Designing a minibinder against cold shock-like protein CspD

The target is cold shock-like protein CspD, from Gammaproteobacteria: METGTVKWFNNAKGFGFICPENGGEDIFAHYSCIQMEGYRTLKAGQKVNFSINTGPKGNHANLIIPIESSTLNHTSAEATPQE

The starting binder is: SVSAKVILKALPQIYDIYDAVKKRARPSDKEMLKNAKALEELMEELVDEWMEGDGFVDSAKVINIFRKYASKLSGDARKGILKVYDKVLAAIAQ

Computed backbone of the complex, before any changes:
């Protein structure tokens, strides 16, 4: 498992690139390799854990897991919208 | 046929050209906006071929995709893509 940051992701077509944290070339990422509930997408700047799949299709990111589950510290203020 | 890894080696290079074009494009610059759209579509078509293949892709299809989008590009974007294309042709010839 490696750590990286999403460089760019095309949400309409479900592909993009990850910059590995320890350097090296950008790694291709496809939405089918994202491990998350619901709609599988990424956004630029998102940190992820991933593995590199080395096979006949070439090297690409696999087992992509978003690291930031969010800080749940109280963005609380807006719980009561005005009517 | 050729290994699908040829596509994955090309894609980051195409993205770098696309990113440079997009960052420089102003809303009034129709040529740069057209180049950005063509580069995004080029990547989309190559990803489609990469997804459809079982590790191998039809080299003629890859060549035709590059030729199609090179003909739509202009300026530095076209020059950049032709350099990527030369590398792809060299890899196919291996």
């Amino acid at each position: 498992m490696e750590t990286g940051t999403v460089k760019w992701f095309n949400n309409a077509k479900g592909f993009g690139f990850i910059c590995p944290e320890n350097g090296g070339e950008d790694i291709f990422a496809h939405y089918s390799c994202i491990q998350m509930e619901g709609y599988r997408t990424l956004k630029a700047g998102q940190k992820v854990n991933f593995s590199i799949n080395t096979g006949p299709k070439g090297n690409h990111a696999n087992l992509i897991i978003p690291i930031e589950s969010s800080t749940l510290n109280h963005t609380s203020a807006e719980a009561t919208p005005q009517e | 046929s050729v290994s699908a890894k040829v596509i994955l080696k090309a894609l980051p290079q195409i993205y770098d050209i696309y990113d440079a074009v997009k960052k420089r494009a102003r809303p009034s610059d129709k040529e740069m906006l057209k180049n950005a759209k063509a580069l995004e579509e080029l990547m989309e078509e190559l990803v489609d071929e990469w997804m459809e293949g079982d590790g191998f892709v039809d080299s003629a299809k890859v060549i035709n995709i590059f030729r199609k989008y090179a003909s739509k590009l202009s300026g530095d974007a076209r020059k950049g893509i032709l350099k990527v294309y030369d590398k792809v042709l060299a890899a196919i010839a291996q």

All structures and outcomes here are computed rather than measured, so every statement about binding is a prediction.

1. What happens if we change the binder's Tyr15 to Phe and Gly55 to Ile, when the tyrosine lies against the target's Lys7, Trp8 and Phe17 and the glycine only grazes its Pro56 and Lys57? The modelled interaction gets stronger, and both mutations enter the running best. Phe15 keeps the same partners, Ile55 rests on target Pro56, and the salt bridge to target Lys7 passes from binder Asp16 to Asp19. Added nonpolar contact may help, though neither mutation can be credited alone.

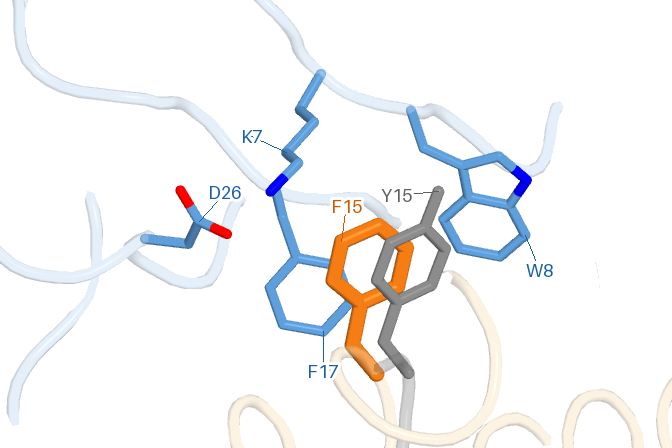
Tyr15 to Phe, with the old side chain gray, the new one orange, and target Lys7, Trp8, Phe17 and Asp26 blue. Dashes in these pictures mark polar contacts in a single prediction; the description keeps to bonds found in a majority of the models.

2. Leu11, in the binder's first helix, touches the target's Phe17 and Phe28, so what does Leu11 to Ile do? The design becomes much less likely to bind, by the model. Isoleucine reaches only Phe17, and the salt bridge from binder Asp19 disappears too. Branching closer to the backbone probably keeps this isomer from spanning both rings.

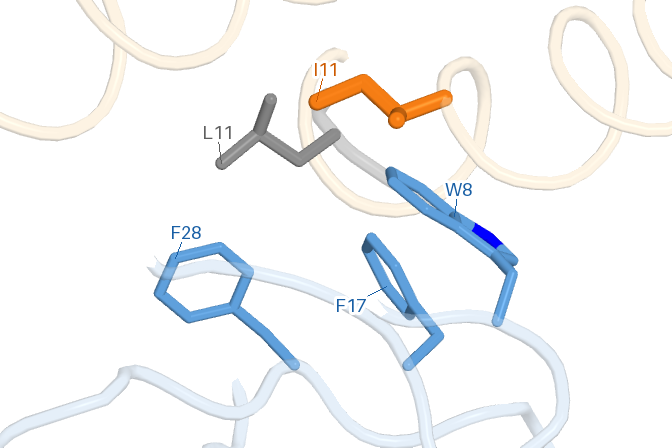
Leu11 to Ile beside target Trp8, Phe17 and Phe28.

3. How about Lys5 to Met with Glu40 to Met, where the lysine lies along the target's Pro56 to Gly58 loop and the glutamate touches target Trp8 and hydrogen-bonds to Asn10? The modelled interaction weakens. Met5 makes a backbone hydrogen bond with target Lys57, while Met40 meets target Trp8 and Lys13. Losing the bond to Asn10, which methionine cannot replace, is one plausible cost.

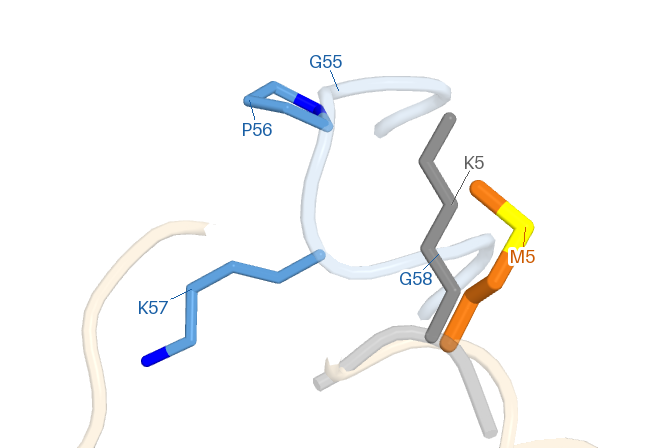
Lys5 to Met beside target Pro56, Lys57 and Gly58.

4. Binder Phe15 contacts the target's Lys7, Trp8 and Phe17, and binder Met43 covers the target's Trp8, Phe15 and Phe17; what follows from Phe15 to Leu and Met43 to Trp? A much weaker modelled interaction. Leu15 trades target Lys7 for Asp26, and although Trp43 keeps the aromatic partners, binder Glu44 loses its hydrogen bond to target Asn10. Leucine may cover the surface poorly, or the bulky tryptophan may displace its neighbours.

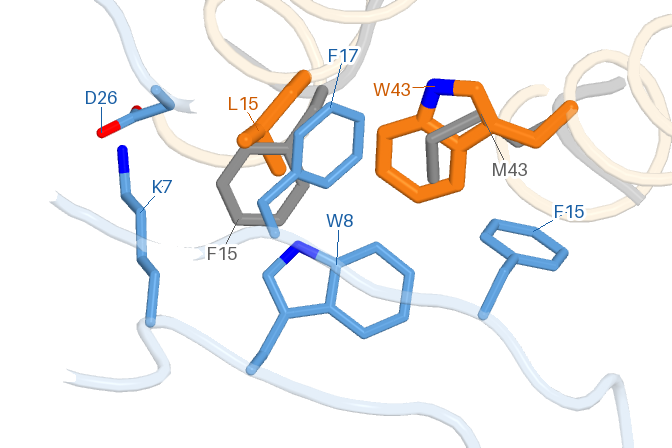
Phe15 to Leu and Met43 to Trp, with target Lys7, Trp8, Phe15, Phe17 and Asp26.

5. What do you expect from Lys5 to Tyr and Leu8 to Ile, given that the lysine follows the target's Pro56 to Gly58 loop and the leucine sits among its Phe28, Gly58 and His60? Binding is less likely, by the model. Tyr5 retains only target Gly58, and Ile8 no longer reaches His60. Thinner packing at either position could account for the decline.

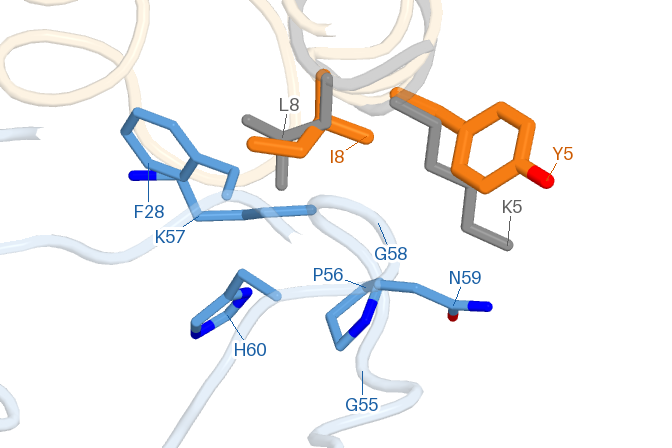
Leu8 to Ile and Lys5 to Tyr, with target Phe28 and Gly55 through His60.

6. And if Lys5 to Asn, beside that same loop, comes with Phe15 to Ile, replacing the ring that meets target Lys7, Trp8 and Phe17? The modelled interaction gets far weaker. Asn5 touches target Gly58 and bonds to Lys57 through the backbone. Ile15 loses target Lys7, as does binder Asp19. A short, branched side chain may be a poor substitute for a flat ring, although this trial does not isolate it.

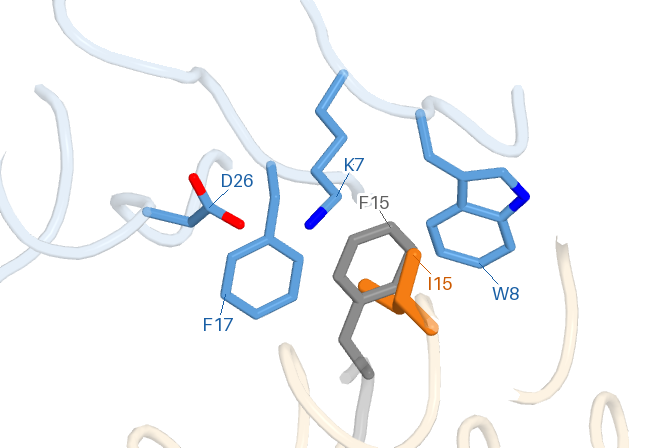
Phe15 to Ile beside target Lys7, Trp8, Phe17 and Asp26.

7. Where does Lys5 to Ser with Leu8 to Tyr lead, shrinking the residue on the target's Pro56 to Gly58 loop and enlarging the one against its Phe28, Gly58 and His60? By the model, to a design far less likely to bind. Ser5 hardly reaches the loop, while Tyr8 keeps the leucine's partners and adds a hydrogen bond to the backbone of target Asn59. These contacts do not readily explain so large a drop.

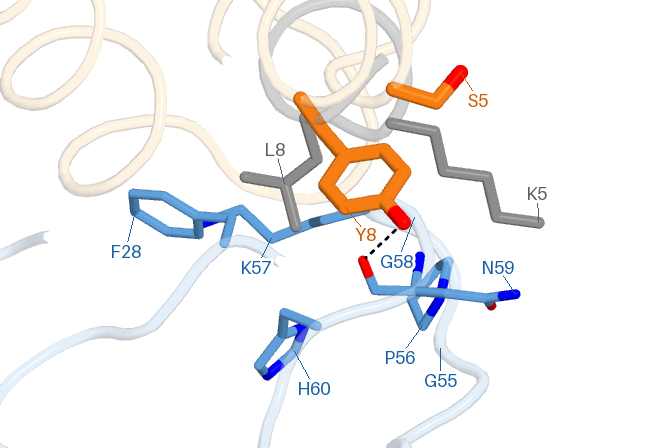
Leu8 to Tyr and Lys5 to Ser, with target Phe28 and Gly55 through His60.

8. What comes of pairing Leu11 to Ile, at the target's Phe17 and Phe28, with Phe15 to Tyr, at its Lys7, Trp8 and Phe17? The modelled interaction weakens sharply. Ile11 again misses target Phe28, and Tyr15 holds only Trp8. Since Ile11 was costly by itself, the tyrosine's hydroxyl need not be the main cause.

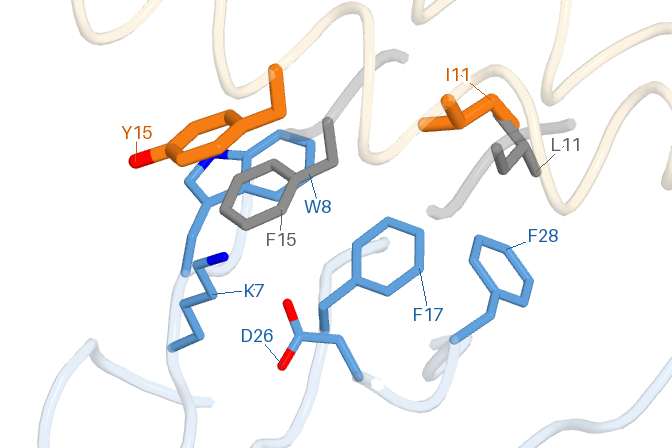
Phe15 to Tyr and Leu11 to Ile, with target Lys7, Trp8, Phe17 and Phe28.

9. How does the same Leu11 to Ile fare alongside Met43 to Gln, which replaces the methionine on the target's Trp8, Phe15 and Phe17? Binding becomes much less likely, by the model. Ile11 touches only target Phe17 and Gln43 merely brushes Trp8. A new salt bridge from binder Lys9 to target Glu25 apparently cannot make up for leaving the aromatic surface less covered.

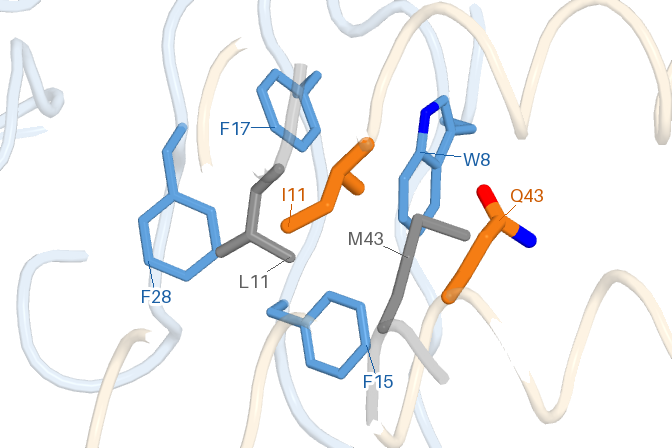
Met43 to Gln and Leu11 to Ile, with target Trp8, Phe15, Phe17 and Phe28.

10. Binder Lys5 lies on the target's Pro56 to Gly58 loop and binder Lys22 has no lasting partner, so what about Lys5 to Ala with Lys22 to Arg? The modelled interaction strengthens, and both mutations join the running best. Ala5 forms a backbone hydrogen bond with target Lys57, and Arg22 skims target Lys7 and Trp8. Met5 and Asn5 made that bond in weaker designs, so alanine's preference for helices or arginine's reach may matter more.

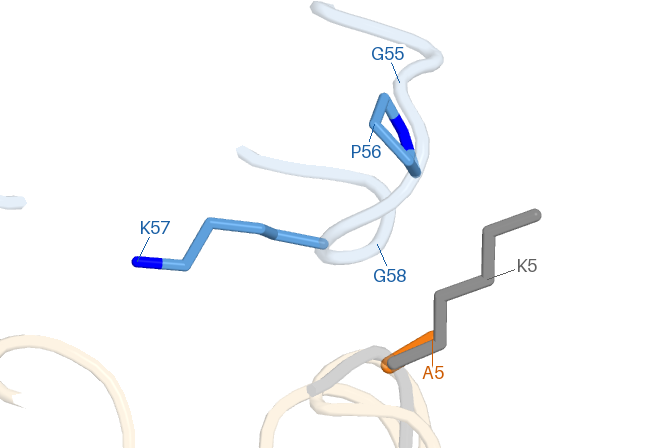
Lys5 to Ala beside target Pro56, Lys57 and Gly58.

11. What of Leu8 to Tyr with Trp50 to His, when both old residues touch the target's Phe28 and His60, and the tryptophan also meets its His30 and hydrogen-bonds to Lys57? This design is far less likely to bind, by the model. Tyr8 again bonds to the backbone of target Asn59, and His50 bonds to target His60 but gives up Phe28 and His30. The new polar contacts seem a poor exchange for the tryptophan's broad ring, though Tyr8 may share the blame.

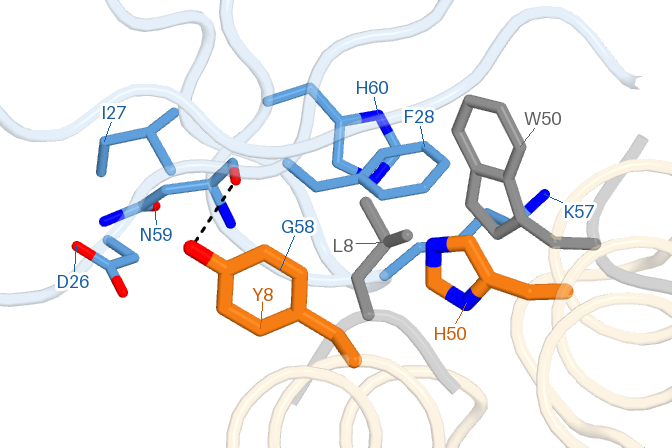
Leu8 to Tyr and Trp50 to His, with target Phe28 and Lys57 through His60.

12. Binder Asp16 sits near another negative charge, the target's Asp26; what does Asp16 to Arg do? It makes the modelled interaction stronger and is carried into the running best. Arg16 finds no steady partner on the target, so the gain probably comes from removing repulsion.

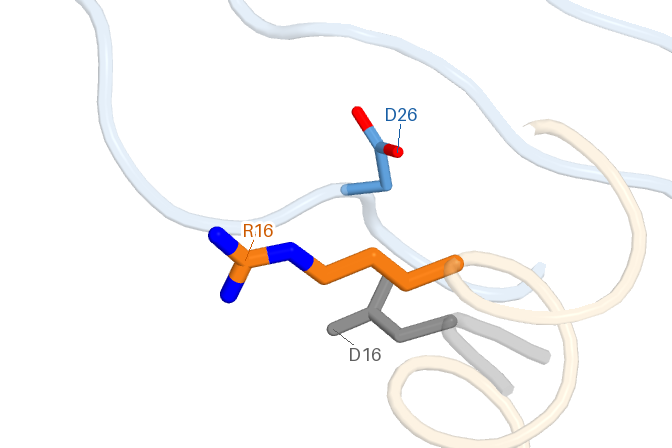
Asp16 to Arg near target Asp26.

13. What if Leu8 to Asp puts a charge where the leucine meets the target's Phe28, Gly58 and His60? The modelled interaction gets much weaker. Asp8 hydrogen-bonds to target His60 and the Asn59 backbone but leaves Phe28, and binder Ala5 loses its backbone bond. Taking a carboxylate out of water while giving up nonpolar packing likely costs more than the new bonds repay.

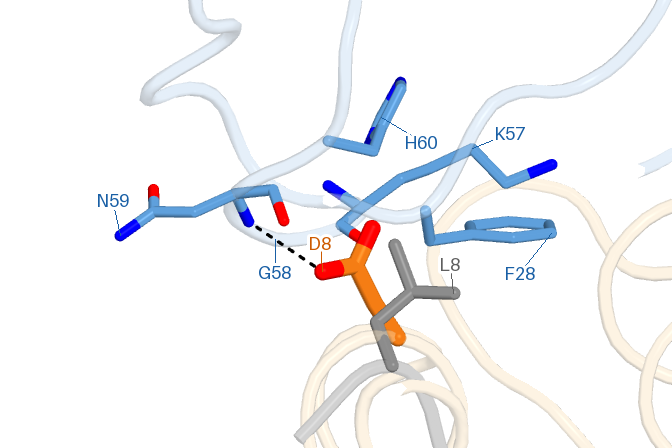
Leu8 to Asp among target Phe28 and Lys57 through His60.

14. With binder Trp50 against the target's Phe28, His30, Lys57 and His60, and binder Ile55 on the target's Pro56, how do Trp50 to Tyr and Ile55 to Trp turn out? The model makes binding less likely. Trp55 touches target Pro56 and Lys57, while Tyr50 keeps only Lys57, hydrogen bonds included. The smaller ring at position 50 presumably cannot bridge the target's loop and strands.

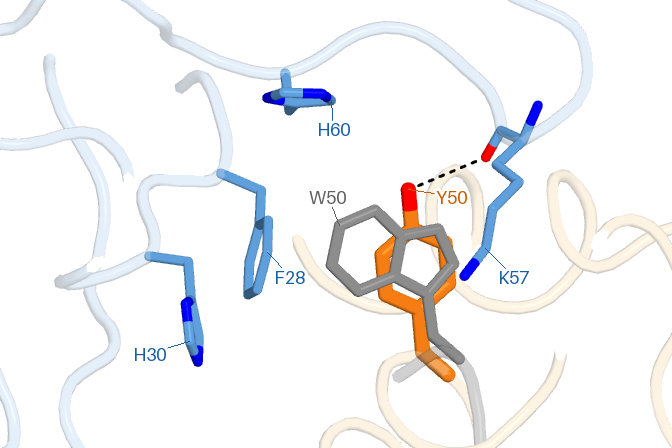
Trp50 to Tyr beside target Phe28, His30, Lys57 and His60.

15. What would you predict for Phe15 to Asp, at the target's Lys7, Trp8 and Phe17, plus Glu44 to Gln, where the glutamate bonds to target Asn10 and rests on target Lys13 and Phe15? The modelled interaction is far weaker. Asp15 gains a salt bridge to target Lys7 and a hydrogen bond to Trp8 but lies near Asp26, and Gln44 loses target Asn10. Repulsion, the missing ring and the lost bond could all contribute.

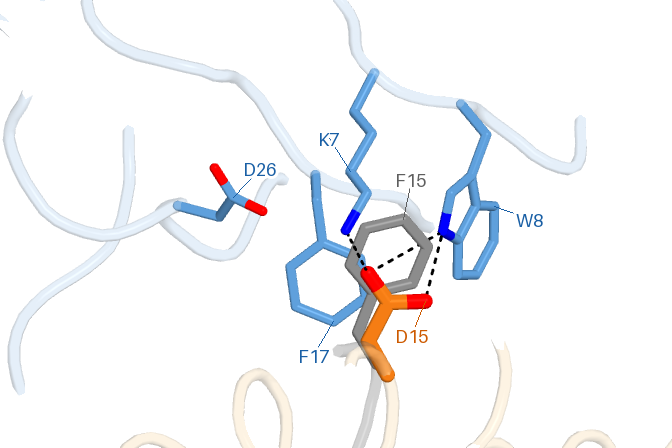
Phe15 to Asp beside target Lys7, Trp8, Phe17 and Asp26.

16. Lys79, in the binder's fourth helix, has no lasting contact with the target, so what comes of Lys79 to Arg? The modelled interaction is essentially unchanged, and the running best keeps its lysine. Arginine finds no partner either, and preserving the charge away from the interface probably alters little.

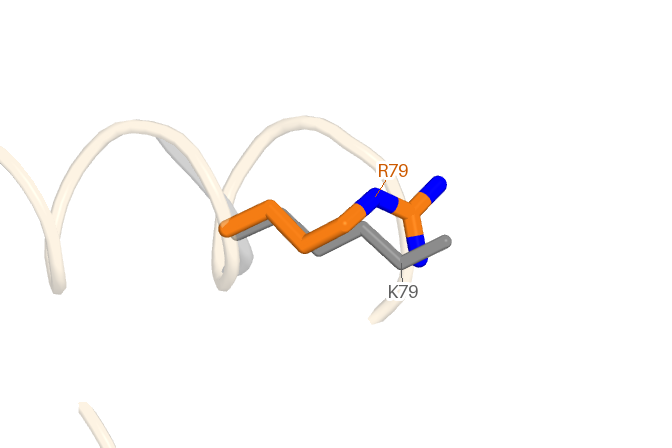
Lys79 to Arg, with no target residue near enough to draw.

17. How does the design respond to Leu11 to Phe, at the target's Phe17 and Phe28, together with Glu44 to Asp, at the target's Asn10, Lys13 and Phe15? It is much less likely to bind, by the model. Phe11 keeps both rings, but binder Pro12 slips off target Phe17 and binder Trp50 off target His30. Asp44 forms a salt bridge with target Lys13 and loses its other partners. One side chain may be too bulky, the other too short.

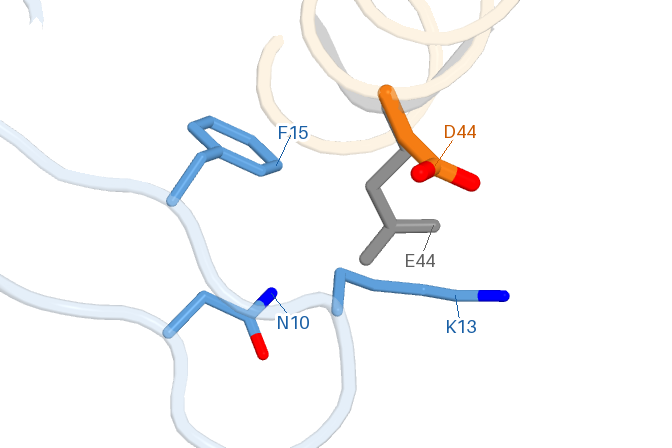
Glu44 to Asp beside target Asn10, Lys13 and Phe15.

18. What happens with Leu8 to Arg and Pro12 to Lys, when the leucine contacts the target's Phe28, Gly58 and His60 and the proline its Phe17? The modelled interaction weakens greatly. Arg8 bonds to the backbone of target Asn59 and Lys12 pairs with target Glu25, yet binder Leu11 loses both its aromatic partners. Accommodating the long, charged side chains may shift the first helix off that patch.

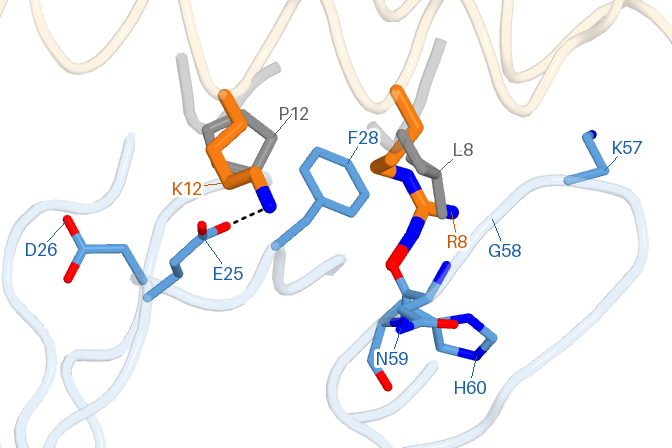
Leu8 to Arg and Pro12 to Lys, with target Glu25, Phe28, Asn59 and His60.

19. Binder Met51 leans on the target's His30; what does Met51 to Ala change? The design is about as likely to bind, by the model, and the running best retains methionine. Ala51 only grazes target His30 and Lys57, which suggests that the longer side chain contributes little.

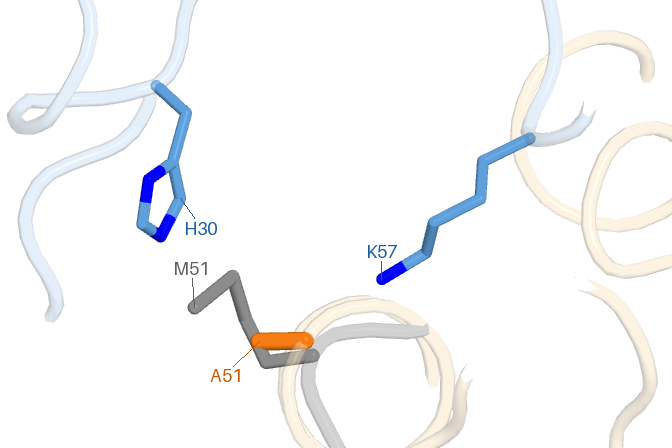
Met51 to Ala near target His30 and Lys57.

The overall best comes from trial 12 and carries Lys5 to Ala, Tyr15 to Phe, Asp16 to Arg, Lys22 to Arg and Gly55 to Ile. Its modelled interaction is far stronger than the starting design's, and its interface is predicted with confidence.

Its sequence is: SVSAAVILKALPQIFRIYDAVRKRARPSDKEMLKNAKALEELMEELVDEWMEGDIFVDSAKVINIFRKYASKLSGDARKGILKVYDKVLAAIAQ

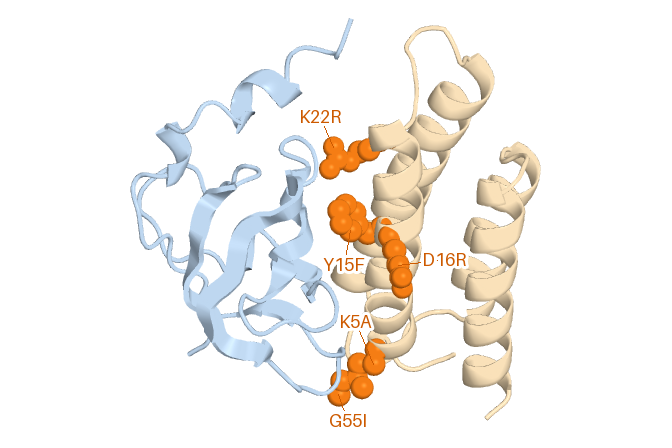
The final complex, with the target pale blue, the binder pale orange, and side chains that differ from the start as orange spheres.

What, then, does CspD want from a binder? The predictions favor well-fitted nonpolar cover over the target's Trp8, Phe15, Phe17 and Phe28. The binder's first helix supplies leucines at 8 and 11 and a phenylalanine at 15. Its second supplies flexible Met43, Val47 and the broad ring of Trp50, which also reaches the target's loop at Lys57. The evidence is most direct for the leucines, each of which was changed alone.

Around that core, the favored design has glutamates at 40 and 44 bonding to target Asn10, Ala5 and Ile55 beside the target's loop, Arg22 on target Trp8, and no negative charge at 16 near target Asp26. The predictions argue against isoleucine at 11, charged residues on the aromatic patch, and smaller rings at 50. Above all, they disfavor gaining a hydrogen bond or salt bridge at the expense of packing against the target's rings.